# Refining a minibinder against Lasiodiplodia alpha-galactosidase

The target was alpha-galactosidase from Lasiodiplodia.

Target sequence: MVAKQAVLAGLIALCRHAAAVVRTSTPQLGWNSYNYYSCFPNETIIKENAQGLVDLGLAEKGYDIVTTDCGWPSTNRTADGRITWNSTLFPSGFPALGEYIHDLGLQFGLYSGAGRWQCNTDPEHIFLVASLGYETEDAQSFAEWGGDALKYDNCWANETEDTHPLLNSISPS

Starting binder: MIRLPGWRLVSARIVPIDDPDRPDDRAVLAVFEPADGRIFTIEIEPPGDDREIEGVETTPFPDGSAAVRPVYR

Backbone model:
């Protein structure tokens, strides 16, 4: 109850800025695509579950972060090294998805990782890019797309391509 | 090492990981403040092996930003 502590307008303003840190003292609560859809999110799934948080009254209870987990990026980075969303799965793109989520009064959560690839054992998604070597550039992209939170996972961060068990089971093309 | 050029690192703390299946694991929770006043929060998770986060290093930059790196044991 930040507003009840204020004695003066100046203290209220300072408490409101300090109270913005309250988000860091509570668990991030919301919906994450991995729990029901594994690494197979798409734009429709995210939008429907975002609306669900509102319709079920969960958002007003603090469950207000909608996270697109593994499975979201294009297989390859652009020629200049940028991570991008899979445009078949997310035809409006992540900036527009973030706006949709924000228009519902929710926060937009994203996913990447410290290693070369996302944490995924599904053969169809084993080689989806994560942020190794692109840590700053990717964080900038996520923030520019309207991201409010990032789950930064940790698979394949300390392994070379040739020594990873999953890579040795897949023939190079 | 994660940095957002032109953004301020508000805090970087070791916290319990937000994963009920990993009750003993720790993560780094880094909070960034962009120029437009929105907050961006990054939860940097440890690997699922026996390496554990024992600390966090920050490196300040002249533009007022700082990079964040977990330290493993």
């Amino acid at each position: 109850m930040v507003a009840k502590q204020a004695v003066l307008a100046g203290l209220i303003a300072l408490c409101r800025h300090a109270a913005a840190v309250v988000r860091t003292s509570t668990p991030q609560l919301g919906w994450n695509s991995y729990n029901y859809y594994s690494c197979f999110p798409n734009e429709t799934i995210i939008k429907e579950n975002a609306q669900g948080l509102v319709d079920l009254g969960l958002a007003e209870k603090g469950y207000d972060i909608v996270t697109t987990d593994c499975g979201w990026p294009s297989t390859n980075r652009t020629a200049d090294g940028r991570i991008t969303w899979n445009s078949t799965l997310f035809p409006s793109g992540f900036p527009a998805l973030g706006e949709y989520i924000h228009d519902l009064g929710l926060q937009f959560g994203l996913y990447s990782g410290a290693g070369r690839w996302q944490c995924n054992t599904d053969p169809e998604h084993i080689f989806l890019v994560a942020s190794l070597g692109y840590e700053t550039e990717d964080a900038q992209s996520f923030a520019e797309w309207g991201g409010d939170a990032l789950k930064y996972d940790n698979c394949w961060a300390n392994e070379t391509e040739d020594t990873h068990p999953l890579l040795n089971s897949i023939s190079p093309s | 090492m994660i940095r957002l050029p032109g953004w301020r690192l508000v805090s970087a703390r070791i916290v319990p990981i937000d994963d009920p299946d990993r009750p003993d694991d720790r993560a780094v929770l880094a909070v960034f403040e962009p120029a437009d006043g929105r907050i961006f929060t990054i939860e940097i998770e440890p690997p699922g092996d026996d390496r554990e986060i024992e600390g966090v290093e920050t490196t300040p930059f002249p533009d007022g930003s700082a990079a964040v790196r977990p330290v493993y044991r």

All structures and effects described here were computed, not measured by experiment.

## Design 1: E43R

The binder's E43, in its third strand, formed backbone hydrogen bonds with target L150 and Y152. Once E43R was made, predicted binding stayed at about the level of the starting binder, which remained the reference. Arginine kept the same bonds. Reversing the charge probably mattered little because the contact ran through the main chain.

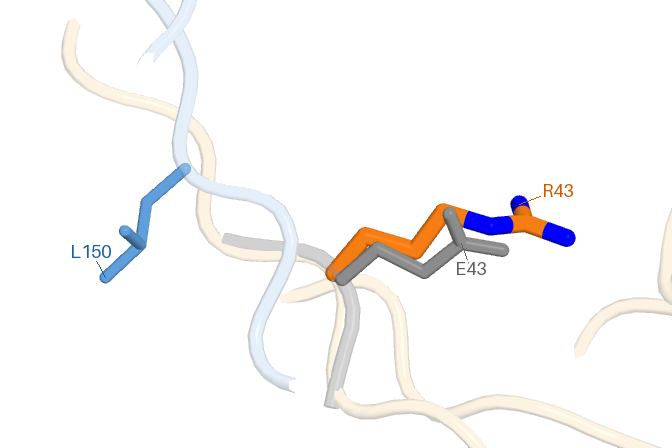
E43R beside target L150, with the old side chain in gray, the new one in orange and target residues in blue. Here and below, any dashes link polar atoms that lie close in one sampled model; a bond that most other predictions lack is treated as absent in the text.

## Design 2: P47H

P47, in the binder loop after that strand, rested against target N154. With P47H, predicted affinity fell. Histidine traded this packing for a backbone hydrogen bond to N154, and binder Y72 lost its own bond to that residue. Proline's rigid ring may have helped shape the loop.

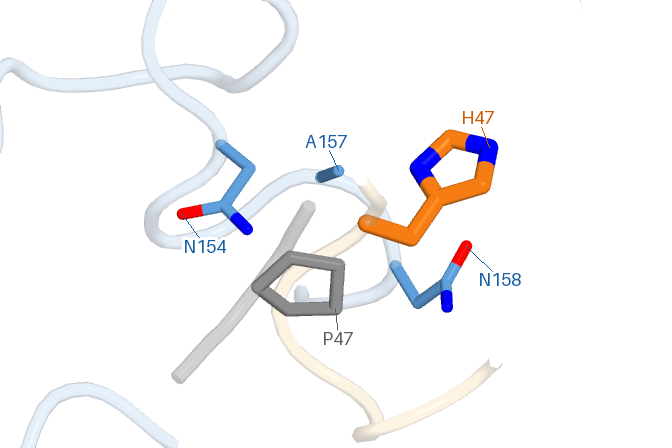
P47H with target N154, A157 and N158.

## Design 3: P46Y

The neighboring binder residue, P46, only grazed target N154. P46Y gave a much worse predicted binder. Tyrosine found no stable contact, and the bond from binder Y72 to N154 disappeared. So small a loss of contact suggests that this proline's main role was to restrain the backbone.

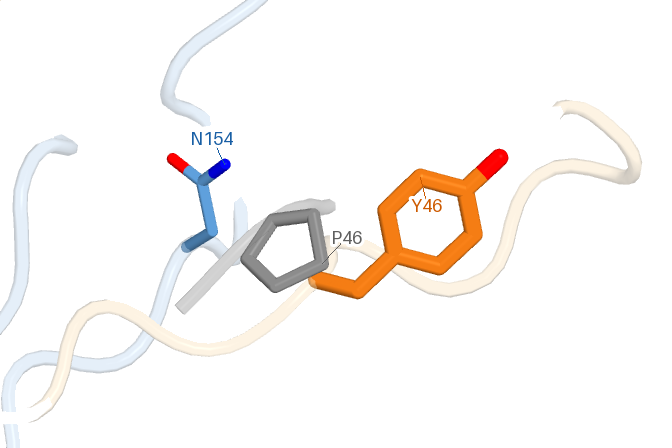
P46Y near target N154.

## Design 4: P5A + R13F

Binder loop residue P5 lay against T136 and Q140 on a target helix, while R13, in the first strand, had no lasting contact. In the P5A + R13F variant, predicted recognition was about equal to the reference's. A5 just brushed T136, and F13 made no steady contact. The pose shifted, and new packing by binder I2, W7 and F40 may have offset the losses, which again included the Y72 bond.

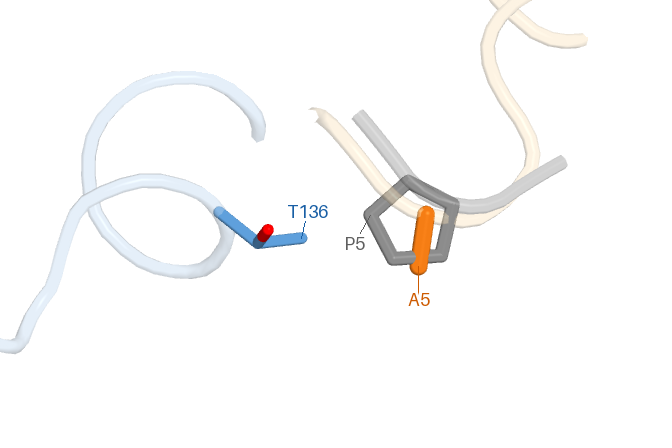
P5A near target T136, with the old binder laid onto the new pose.

## Design 5: I39V

I39, in the binder's third strand, scarcely touched target D148. For I39V, the computed verdict was neutral. The pose moved, but valine made the same faint contact. Both side chains are beta-branched and suit a strand, so the missing carbon probably cost little.

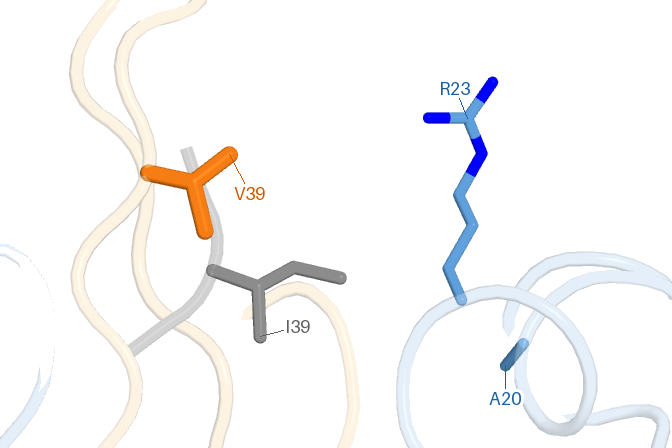
I39V with target A20 and R23.

## Design 6: P47Q + Y72E

Binder P47 packed against target N154, and Y72, in the fifth strand, hydrogen-bonded to it. The binder bearing P47Q + Y72E was predicted to underperform the reference. Q47 merely skimmed target A114, D153, N154 and A157, and E72 had no stable partner. Either replacement could be responsible, though the result fits the earlier cost of replacing P47.

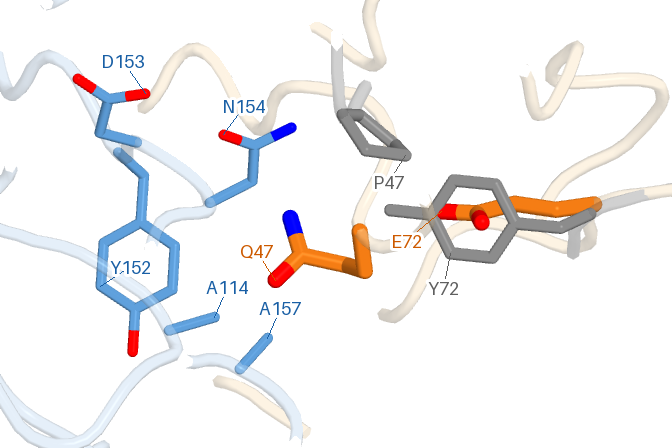
P47Q + Y72E with target A114, Y152, D153, N154 and A157, the old binder laid onto the new pose.

## Design 7: E45Q

E45, in the binder's third strand, packed against target K151 and Y152 and shared a backbone hydrogen bond with Y152. Its negative charge sat close to that of target D153. Once E45Q was made, the predicted interaction strengthened, and this design became the reference. Glutamine, similar in shape but neutral, kept the packing and the bond. Relief of repulsion from D153 is the likely explanation.

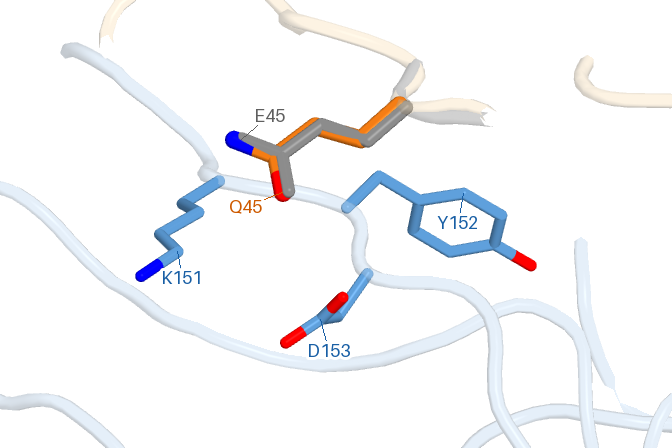
E45Q with target K151, Y152 and D153.

## Design 8: W7Q + E43I

Binder loop residue W7 leaned on A143 in the target helix, and E43 paired with the target strand. With W7Q + E43I, modelled affinity fell sharply. Q7 had no steady contact, while I43 kept the backbone bonds and reached target Q28. The pose shifted, and binder L4 and P5 lost some of their packing on the helix. Losing tryptophan's broad hydrophobic face is a plausible cause, but neither replacement was tested alone.

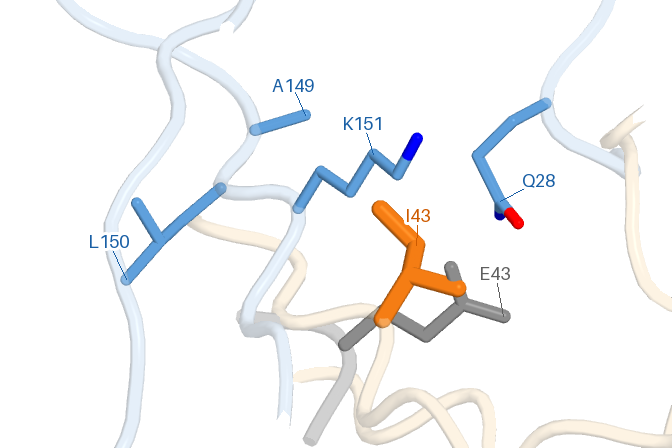
E43I with target Q28, A149, L150 and K151.

## Design 9: G48Y + V56I

Binder loop residue G48 barely reached target N154, and V56, in the fourth strand, had no lasting contact. G48Y + V56I gave a better predicted binder, and both replacements joined E45Q in the new reference.

Y48 packed against target C119, D153, N154 and C155 and hydrogen-bonded to D153. Binder R38 and Q45 also gained bonds to target G146 and N154, respectively, while I56 stayed out of contact. An aromatic ring with a hydroxyl could cover surface that glycine left bare and satisfy a polar neighbor too. That makes tyrosine the likelier contributor, although the pair was never separated.

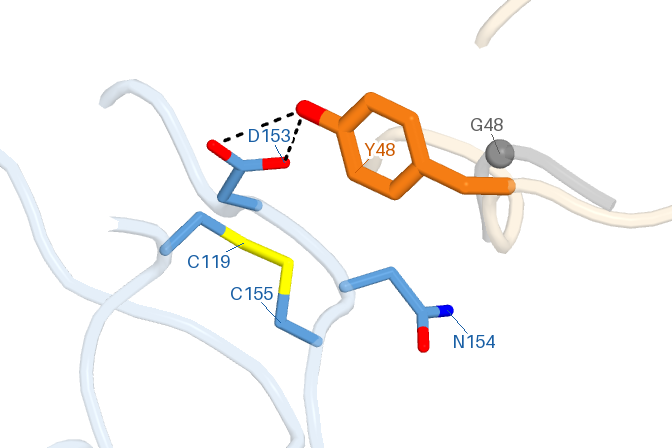
G48Y with target C119, D153, N154 and C155.

## Design 10: R13A + I44L

In the reference, binder R13 grazed target S25, and I44, in the third strand, packed against target Y152. In the R13A + I44L variant, predicted recognition was essentially unchanged. A13 had no steady contact, and L44 still met Y152 despite a shift in pose. The target's ring seemed to accept either hydrophobic shape.

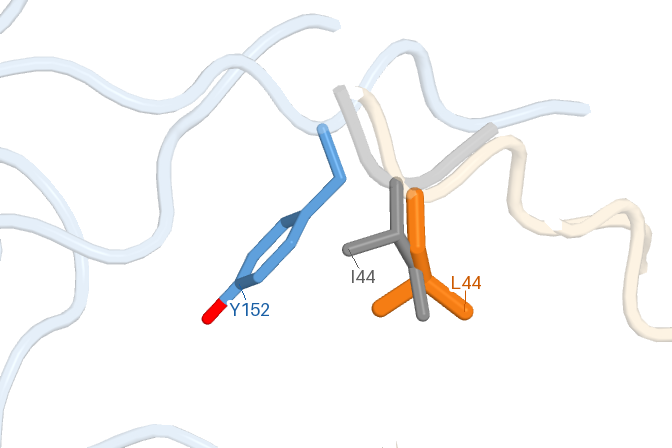
I44L beside target Y152.

## Design 11: L4Y + Q45L

Binder loop residue L4 lay on target A139 and Q140, while Q45 packed against K151 and Y152 and formed backbone bonds to Y152 and N154. For L4Y + Q45L, the computed verdict was neutral. In a shifted pose, Y4 covered target E135, T136 and A139. L45 retained glutamine's contacts and added packing on D153. Leucine is also uncharged, which fits the idea that avoiding repulsion mattered more here than the amide itself.

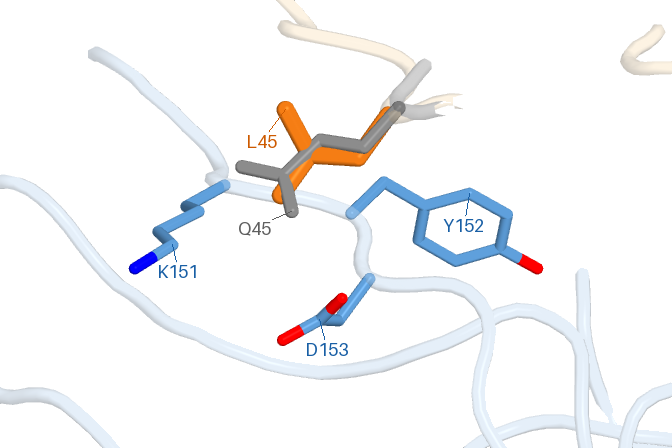
Q45L with target K151, Y152 and D153, the old binder laid onto the new pose.

## Design 12: L29S

L29, in the binder's second strand, only brushed target T24. The binder bearing L29S was predicted to perform like the reference. Serine made no stable contact, the pose moved, and binder R38 lost its bond to the backbone of target G146. Apparently neither contact carried much weight.

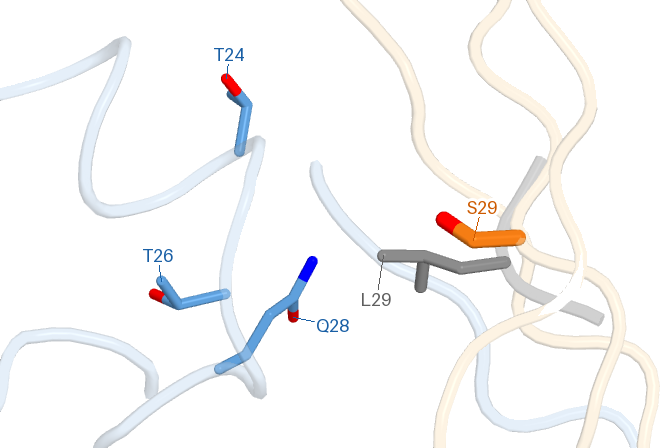
L29S with target T24, T26 and Q28.

## Design 13: I2Y

I2, in the binder's opening loop, packed against target Y152. Once I2Y was made, the predicted interaction was preserved. Tyrosine took over the packing, suggesting that an aromatic ring served about as well. Binder R3 gained a backbone bond to target T136, while L4 and P5 slipped off target Q140 and R38 lost its bond to G146.

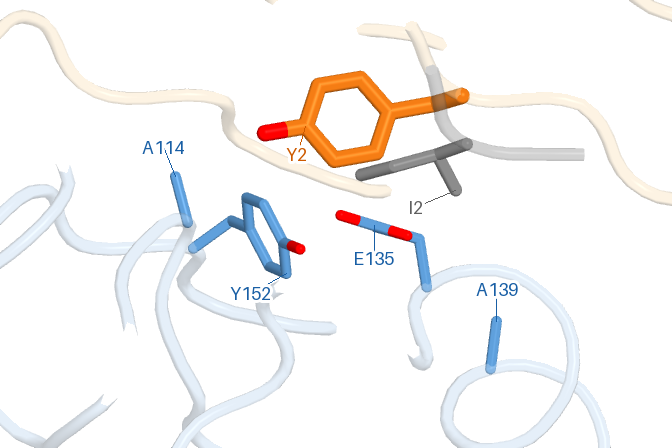
I2Y with target A114, E135, A139 and Y152.

## Design 14: L29A

Binder L29, with its faint touch on target T24, was next replaced by alanine. With L29A, predicted affinity held steady. Like serine, alanine had no lasting contact, so this position probably contributed little to the interface.

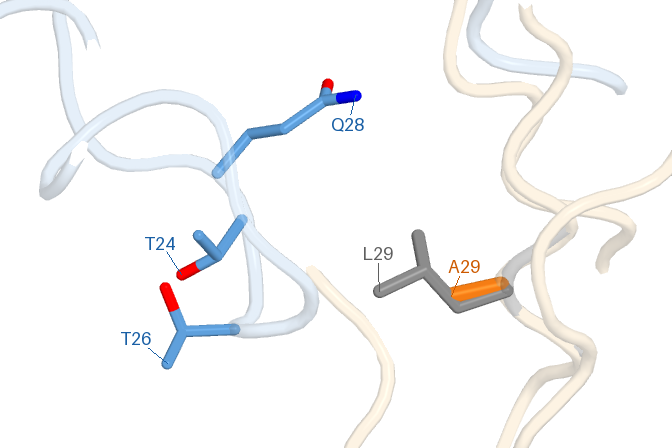
L29A with target T24, T26 and Q28.

## Design 15: I39Y + E43Y

In the binder's third strand, I39 grazed target D148 and E43 bonded to the backbone of L150 and Y152. I39Y + E43Y brought no real change in predicted binding. Y39 packed on target A20, and Y43 reached target P27 while keeping the strand pairing. Binder R38 lost contact with target G146. The added packing may have been too peripheral to help.

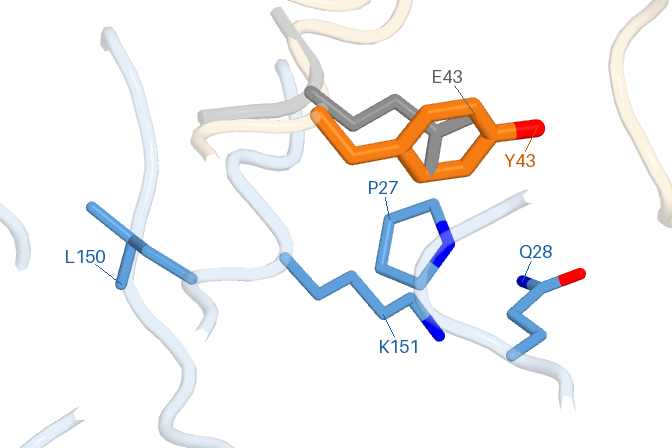
E43Y with target P27, Q28, L150 and K151.

## Design 16: M1P + R22N

Binder loop residues M1 and R22 lightly touched target E135 and D153, respectively. In the M1P + R22N variant, predicted recognition was poorer than in the reference. P1 still brushed E135, but N22 had no steady contact. As the pose shifted, binder L4 left target Q140 and P47 left N154, though Q45 gained packing on D153. Removing a positive charge near D153 may have hurt, but the two effects cannot be separated.

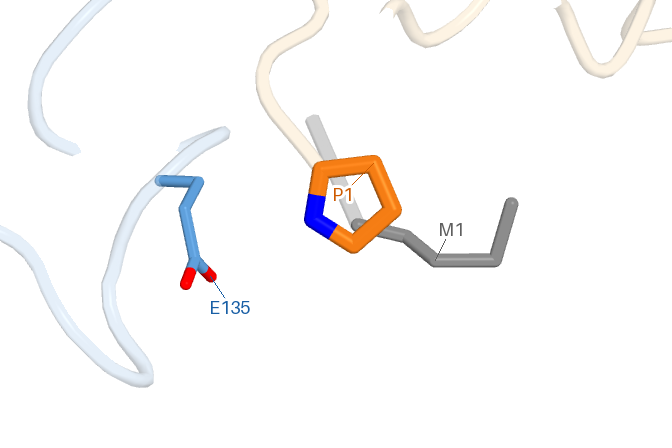
M1P near target E135.

## Design 17: P34S

P34, in the binder's second strand, had no stable contact with the target. For P34S, the computed verdict was favorable, and it became the reference. Serine made no steady contact either, and binder R38 lost its packing and bond to target G146. The contacts do not explain the gain. One possibility is that serine, which has the backbone NH that proline lacks, suited the strand better.

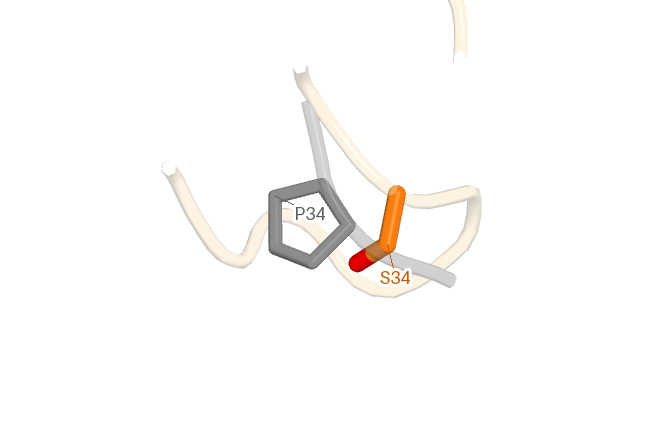
P34S, with no target residue close enough to be drawn.

## The resulting binder

Design 17 was the best overall, carrying P34S + E45Q + G48Y + V56I. It was predicted to bind far better than the starting binder, with a confidently modelled interface.

Final sequence: MIRLPGWRLVSARIVPIDDPDRPDDRAVLAVFESADGRIFTIEIQPPYDDREIEGIETTPFPDGSAAVRPVYR

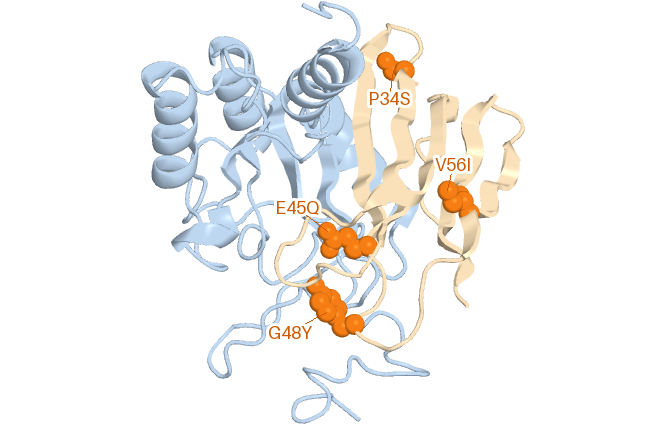
The final complex, with the target in pale blue, the binder in pale orange and side chains that differ from the start as orange spheres.

## What this target wants

The predictions favor a binder strand that pairs with the target backbone from D148 to Y152, here through positions 41, 43 and 45. The side chain at 43 can vary widely. Hydrophobic residues support the pairing: binder F40 covers target F142 and G147 to L150, I42 meets L150 and Y152, and I2 also rests on Y152. Binder L4, P5 and W7 lie along the target helix from T136 to A143.

Near target D153 and N154, the models favor an uncharged residue at binder position 45, prolines at 46 and 47, and probably tyrosine at 48 for both packing and hydrogen bonding. They also prefer serine to proline at 34, while positions 13, 29 and 39 appear tolerant.

They argue against a negative charge at 45 and against replacing P46 or P47. Changes to W7, M1 or R22 also call for caution, though that evidence comes only from paired replacements.